Interviewer: What surface of the target does the binder cover?

Designer: A short loop and the helix that follows it, on a YCII-related domain-containing protein from Actinomycetes. The patch offers prolines, alanines and a leucine, flanked by charged side chains. Every structure and outcome here comes from a computer model's assessment of the interface, and none is measured.

Interviewer: The target sequence is: MFAVELAFAPAPERLAARPAHRETLARLHADGHLAAAGPWADDTGALLLFTVDRARLDEILHEDPYYYRTPGVAVRSVREWTPVVGPAPISPAPPPGAGVPSPPTPR

The starting minibinder, 94 residues long, is: NKKEKKISEEILEEIFDMYYKLAKKEAKKKGLSFKKAEKAKEKIRKRLLKLRKKLDNRKVAEALFDASKKIFSLAGLKFPRSKSEFVEIVLKAN

Computed backbone of the complex, before any changes:
Amino acid sequence: MFAVELAFAPAPERLAARPAHRETLARLHADGHLAAAGPWADDTGALLLFTVDRARLDEILHEDPYYYRTPGVAVRSVREWTPVVGPAPISPAPPPGAGVPSPPTPR
Amino acid sequence: NKKEKKISEEILEEIFDMYYKLAKKEAKKKGLSFKKAEKAKEKIRKRLLKLRKKLDNRKVAEALFDASKKIFSLAGLKFPRSKSEFVEIVLKAN
């Protein structure tokens, strides 16, 4: 796993870029490439926990403009770590029909 | 094709607070008093929240510009952005 730490400085461009960045994070999380991400309580930075290898991590960090091309965002560190214990994995919902009735046709 | 959502109080306050902090930092760097801006902050913030309820998003973004510029002016500072640039940033942050 890789831990990416961000530092924030006051720049409104970060807030303008944040909605698209969060959509990207939600997709990466749903795909199993990001275990968790969020700002510090004081909003001075963020921590992101990636489950990809370094080559794929480097692609993600460069493809999203938030990390290197957005004023007010700096990548403070990129560190590999091995959790002894971890957060519970976020599992997709069980397939429909795995011991439960299928819901009616979507409205 | 998306319907325009109303600018949230959270976004409005985050942008205002960000420019407040920028003005405070710049005033400290230049040895300027920030007391007038500190005293005015809450009145300006409350007025912004009232205007948010009454105005469309573009007018709210313009009011946020005026409020942020007022904080800088009270500290003797020039505002670092044009009105049009500022409004675009606010609308994108929404």

Where do they meet?

Designer: Binder helix 1 lies along the target's Pro10, Ala11, Pro12 and Leu15, while helix 4 reaches Pro12, Leu15 and Ala16. Salt bridges join binder Glu14 to target Arg18 and binder Arg81 to target Glu13. This design is our first reference, the best so far, on which each step builds and against which it is judged.

Interviewer: What does E14K/L22Y do?

Designer: Besides its salt bridge, binder Glu14 touches target Leu15 and lies near the like-charged Asp43. Binder Leu22 rests against target Pro10. The variant is predicted to bind worse, and the model cannot place it reliably. Lysine would face the target's Arg18 with the same charge, but either substitution could be responsible.

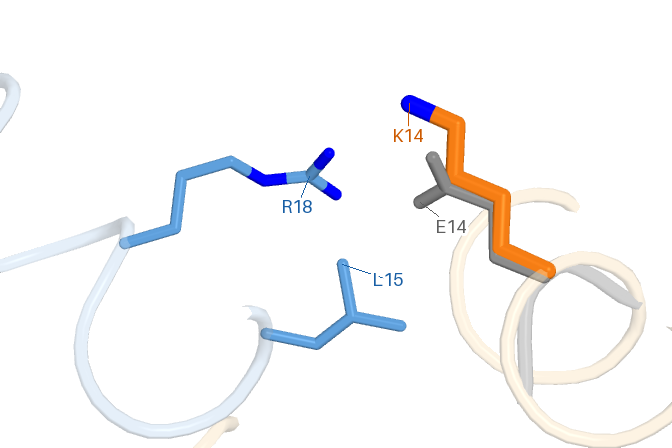
E14K near target Leu15 and Arg18, overlaid on the earlier pose, with the old side chain gray, the new one orange and target residues blue. Here and below, any dashes link polar atoms that lie close in one sampled model; only those that persist from model to model count as bonds in the text.

Interviewer: And L22Y alone?

Designer: This changes only the leucine against target Pro10, and it is expected to hurt. No dependable pose emerges. Aromatic rings often stack well with proline, but tyrosine may be too bulky here.

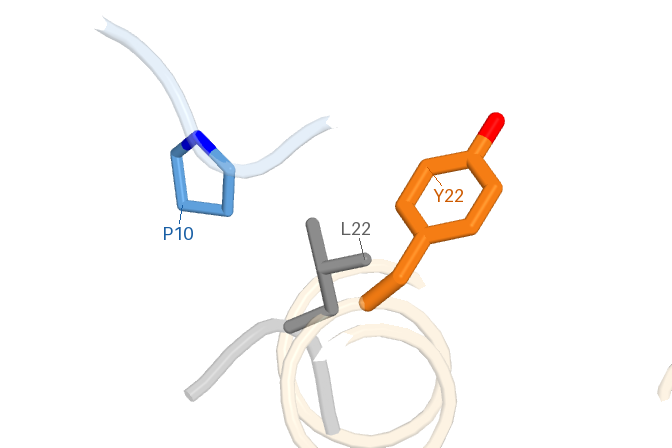
L22Y beside target Pro10.

Interviewer: What about L22Q?

Designer: The same leucine at target Pro10 becomes a polar amide. It comes out behind in the prediction, again with uncertain placement. In this arrangement, the proline may be better served by leucine's nonpolar branch.

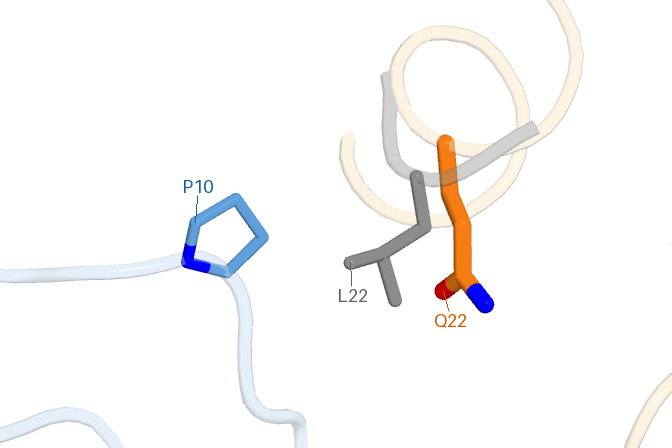
L22Q beside target Pro10.

Interviewer: How does M18R/R81K fare?

Designer: Binder Met18 spans the target's Pro10, Ala11, Pro12 and Leu15, and binder Arg81 pairs with Glu13. The variant is less likely to bind, by the model, and has no settled pose. Lysine keeps the charge at 81, so I suspect the cost of putting arginine on a nonpolar patch, though the two aren't separated.

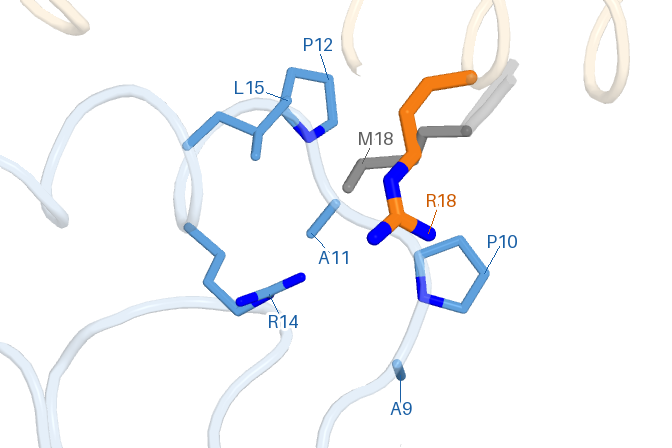
M18R among target residues including Pro10, Ala11, Pro12 and Leu15.

Interviewer: What happens with E14P/A93R?

Designer: Binder Glu14 contacts the target's Leu15 and Arg18, and binder Ala93 in helix 4 also meets Leu15. Predicted binding is worse, and the pose is unresolved. Proline removes the acid and can disrupt a helix, while arginine needs far more room than alanine. Either could matter.

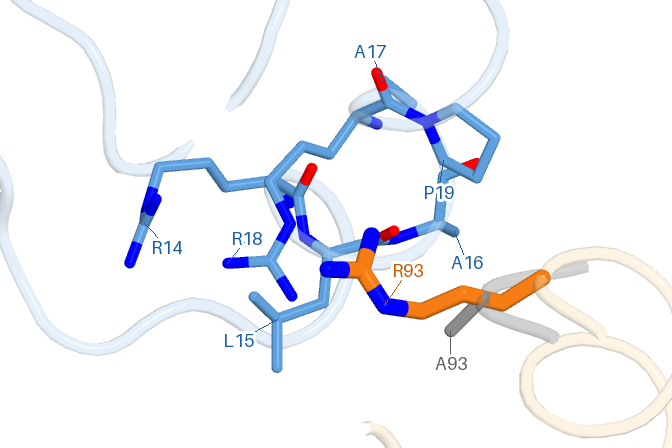
A93R overlaid on the earlier pose, near target Leu15, Ala16 and Arg18.

Interviewer: And I11L?

Designer: Binder Ile11, in helix 1, only grazes target Arg18. The substitution is expected to help, so it enters the reference. Leucine still just brushes Arg18, but binder Leu22 now reaches target Pro12 as well. Leucine generally suits helices better than isoleucine and may adjust how this one sits; its own contact doesn't explain the gain.

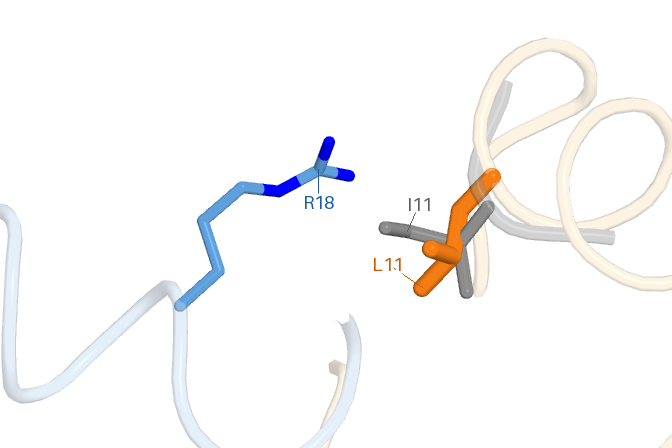
I11L near target Arg18.

Interviewer: From there, what does L22Q/V60S do?

Designer: Binder Leu22 covers the target's Pro10 and Pro12, while Val60 in helix 3 has no lasting contact with the target. The pair comes out behind in the prediction, without a trustworthy pose. That echoes L22Q alone, though serine might also loosen the binder's own fold.

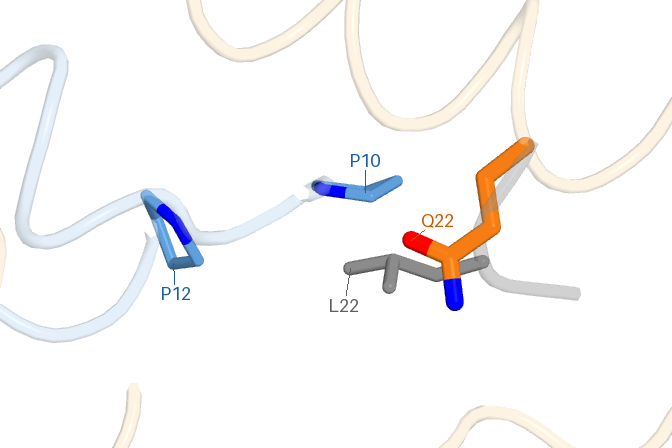
L22Q with target Pro10 and Pro12.

Interviewer: What about E14D?

Designer: Binder Glu14 leans on target Leu15 and pairs with Arg18. The variant is far less likely to bind, by the model, which finds no convincing placement. Aspartate keeps the charge but is one carbon shorter, so it may lack the reach this pose requires.

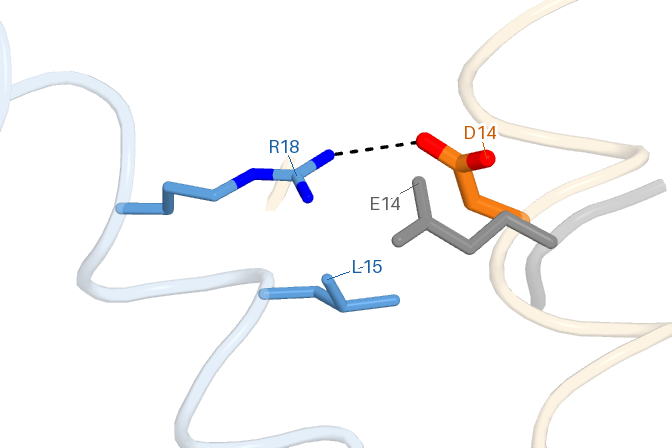
E14D with target Leu15 and Arg18.

Interviewer: And L22Q/F86L?

Designer: Binder Leu22 lies on the target's Pro10 and Pro12, and Phe86 in helix 4 makes no consistent target contact. This variant is predicted to bind better and becomes the reference.

The pose shifts. Gln22 only skims Pro10, but Leu86 settles against Pro12. Binder Leu11 gains the target's Leu15 and Ala16, and binder Ile15 gains Pro12. Meanwhile, binder Glu14 and Ala93 leave target Leu15, and Lys92 leaves Ala16. Since L22Q was unfavorable before, the smaller residue at 86 may permit the new fit, but F86L isn't tested alone.

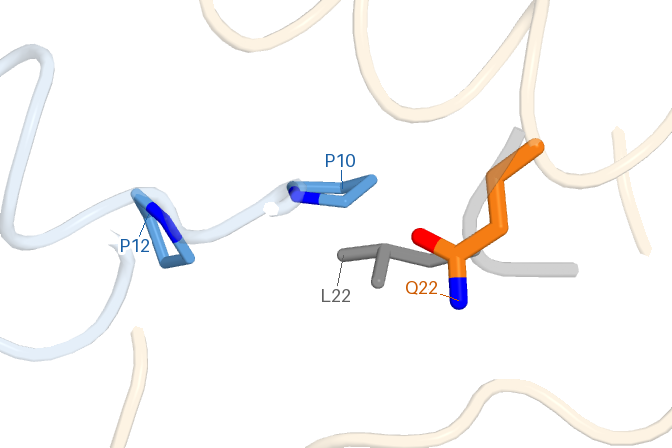
L22Q with target Pro10 and Pro12.

Interviewer: How does M18Y/I89L do?

Designer: Binder Met18 still spans the target's Pro10 through Pro12 and Leu15, while Ile89 sits against Pro12 and Glu13. The pair is expected to hurt badly, and no clear pose remains. A rigid ring may not follow the surface as methionine does, or leucine's different branching may spoil the fit at 89.

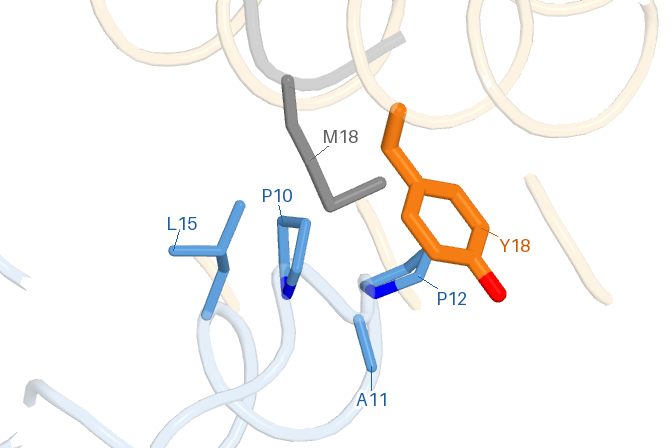
M18Y with target Pro10, Ala11, Pro12 and Leu15.

Interviewer: What about L11I/L86Q?

Designer: Binder Leu11 meets the target's Leu15 and Ala16, and Leu86 meets Pro12. The variant comes out far behind in the prediction. Ile11 contacts target Pro19 instead, and Gln86 hardly reaches Pro12. Both substitutions give up nonpolar contacts gained with the shifted pose, which probably explains the loss.

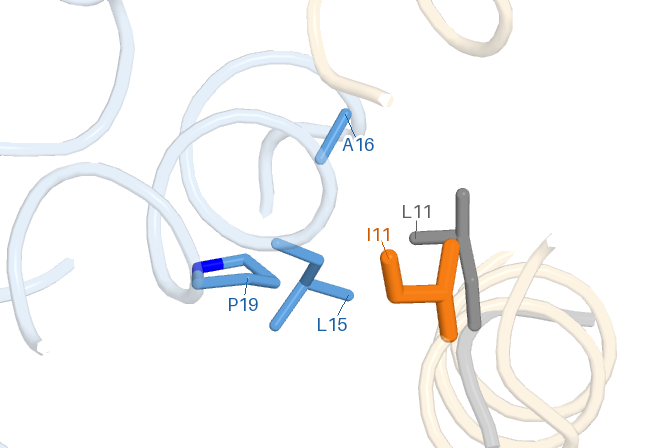
L11I with target Leu15, Ala16 and Pro19.

Interviewer: And Q22R/I89M?

Designer: Binder Gln22 lightly touches target Pro10, and Ile89 lies against Pro12 and Glu13. The model predicts much worse binding and cannot settle on a placement. Arginine adds length and positive charge, while methionine replaces a compact branch with a flexible chain. I can't say which matters more.

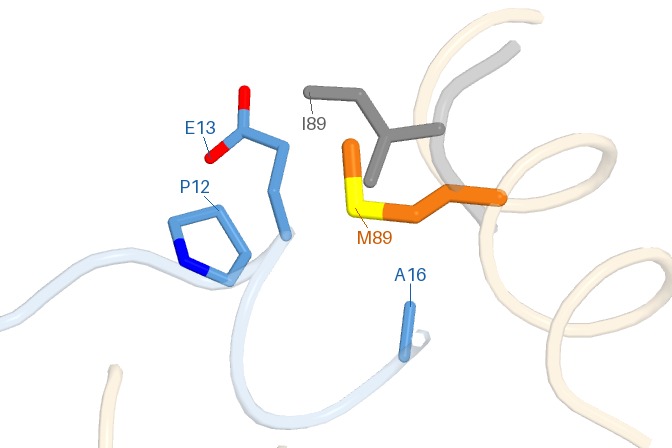
I89M with target Pro12, Glu13 and Ala16.

Interviewer: What does E14D/Q22E do?

Designer: Binder Glu14 now has just its salt bridge to target Arg18, and Gln22 is at the fringe of Pro10. The variant is more likely to bind, by the model, and takes over as the reference. Asp14 keeps the bridge, and Glu22 makes fuller contact with Pro10, presumably through its carbon chain.

E14D was very costly earlier, when Glu14 also touched target Leu15. The shifted pose may accommodate a shorter acid, although the gain can't be assigned to either substitution.

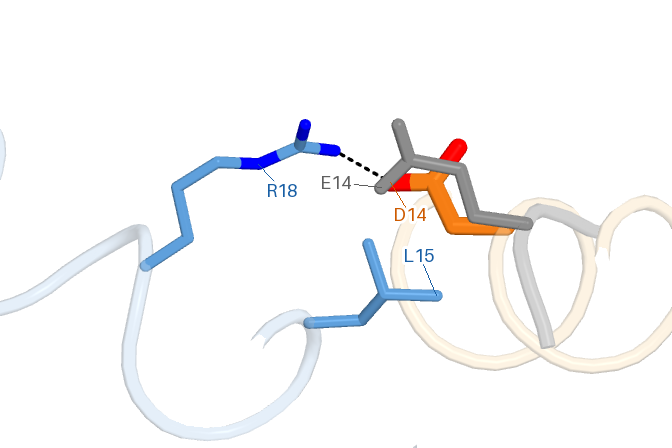
E14D with target Leu15 and Arg18.

Interviewer: How about Y19L?

Designer: Binder Tyr19 rests against target Pro12. Replacing it is expected to hurt. Leu19 still meets Pro12, but binder Leu11 and Ile15 lose target Leu15, and Asp14 loses Arg18. Binder Lys92 returns to Ala16 and Ala93 to Leu15, as in the starting design. The ring may therefore help hold the shifted pose.

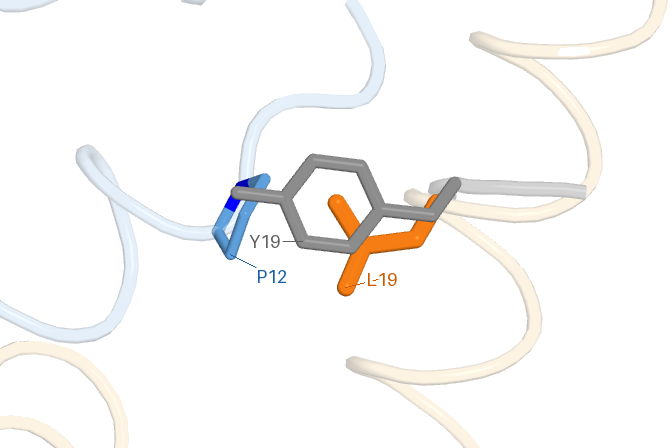
Y19L at target Pro12, with the old binder overlaid on the new pose.

Interviewer: And L11I/D14Q?

Designer: Binder Leu11 contacts the target's Leu15 and Ala16, and Asp14 pairs with Arg18. This variant is predicted to bind far worse. Ile11 merely brushes Arg18, and neutral Gln14 rests on Leu15 with no salt bridge. Binder Glu22 loses Pro10, Leu86 loses Pro12, and the old Lys92 and Ala93 contacts return. Weakening both holds on the target's helix plausibly lets the binder slip back.

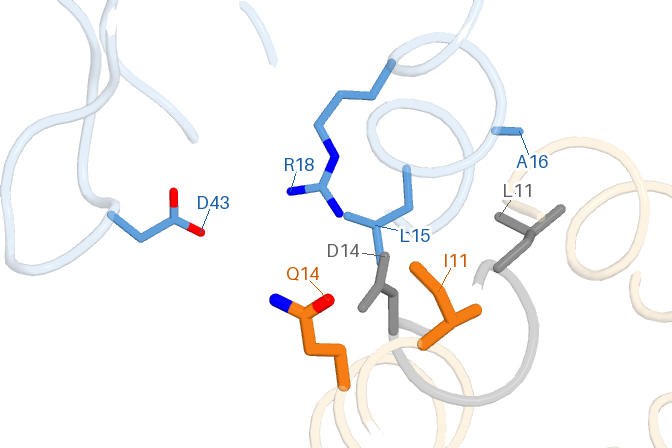
D14Q/L11I with target Leu15, Ala16, Arg18 and Asp43.

Interviewer: What happens with M18I/E22N?

Designer: Binder Met18 covers the target's Pro10, Ala11, Pro12 and Leu15, with Glu22 also on Pro10. The pair falls far behind in the prediction. Ile18 keeps the same partners, but the shorter Asn22 scarcely reaches Pro10. Binder Leu11 loses Leu15, Asp14 loses Arg18 and Ile15 loses Pro12, while Lys92 and Ala93 resume their old contacts. A residue can apparently keep its neighbors while the wider fit deteriorates, though either substitution could cause that.

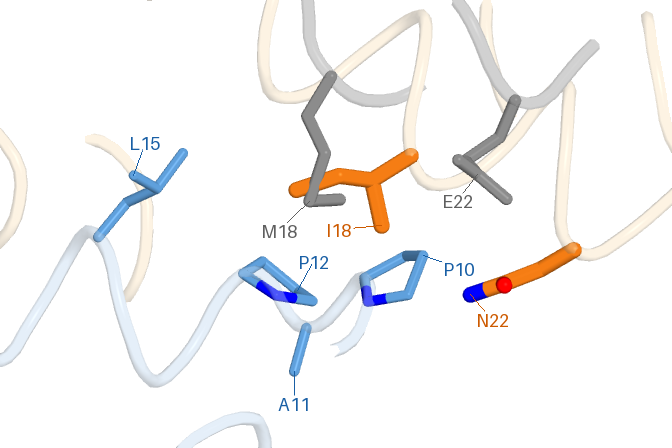
M18I/E22N with target Pro10, Ala11, Pro12 and Leu15.

Interviewer: And L11F/I15Y?

Designer: Binder Leu11 lies against the target's Leu15 and Ala16, and binder Ile15 against Pro12 and Leu15. The variant is much less likely to bind, by the model, and its placement is uncertain. Two rings on neighboring helical turns may crowd the target.

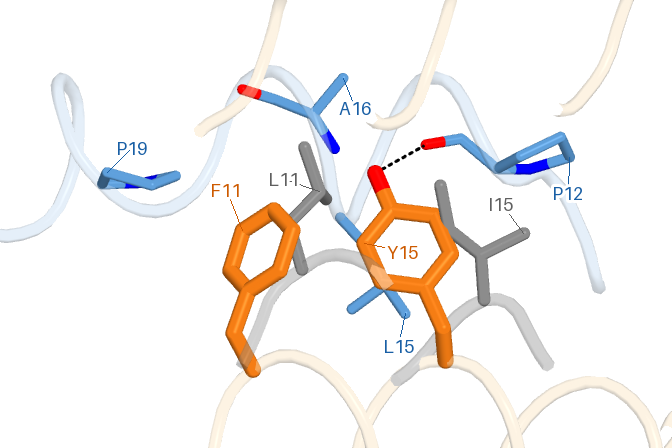
I15Y/L11F with target Pro12, Leu15, Ala16 and Pro19.

Interviewer: Which design is best overall?

Designer: The reference reached with E14D/Q22E, which carries I11L/E14D/L22E/F86L relative to the start. It is predicted to bind far better than the starting design, and the model is confident in its interface.

Its sequence is: NKKEKKISEELLEDIFDMYYKEAKKEAKKKGLSFKKAEKAKEKIRKRLLKLRKKLDNRKVAEALFDASKKIFSLAGLKFPRSKSELVEIVLKAN

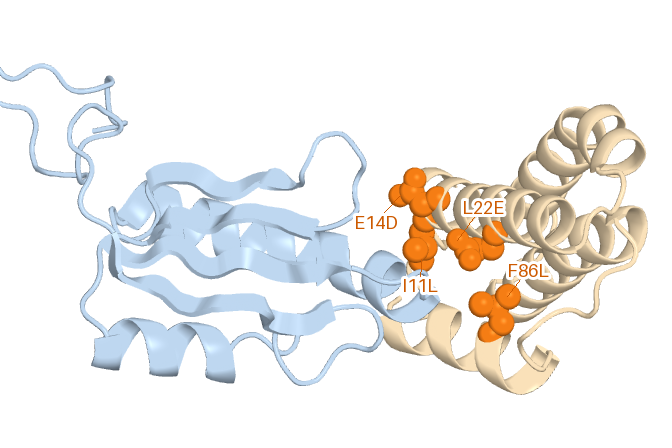
The whole final complex, with the target pale blue, the binder pale orange and side chains that differ from the start as orange spheres.

Interviewer: So what does this target want from a binder?

Designer: The predictions favor a close, largely nonpolar fit around target Pro12, supplied by binder Ile15, Met18, Tyr19, Leu86 and Ile89. Flexible Met18 also spans Pro10, Ala11 and Leu15, and tyrosine is preferred over leucine at 19. Leucine at 11, rather than isoleucine, covers the target's Leu15 and Ala16, with Ala93 also meeting Ala16. At the edges, the favored design has an acid at 14 for target Arg18, Arg81 for target Glu13, and Glu22 alongside Pro10.

The predictions argue against losing the acid at 14, adding rings at 11, 15, 18 or 22, and putting charged or polar groups at 18 or 86, although most of that evidence comes from paired substitutions. The preferences at 14 and 22 appear to depend on the pose, so a substitution disfavored in one arrangement can belong to the favored design in another.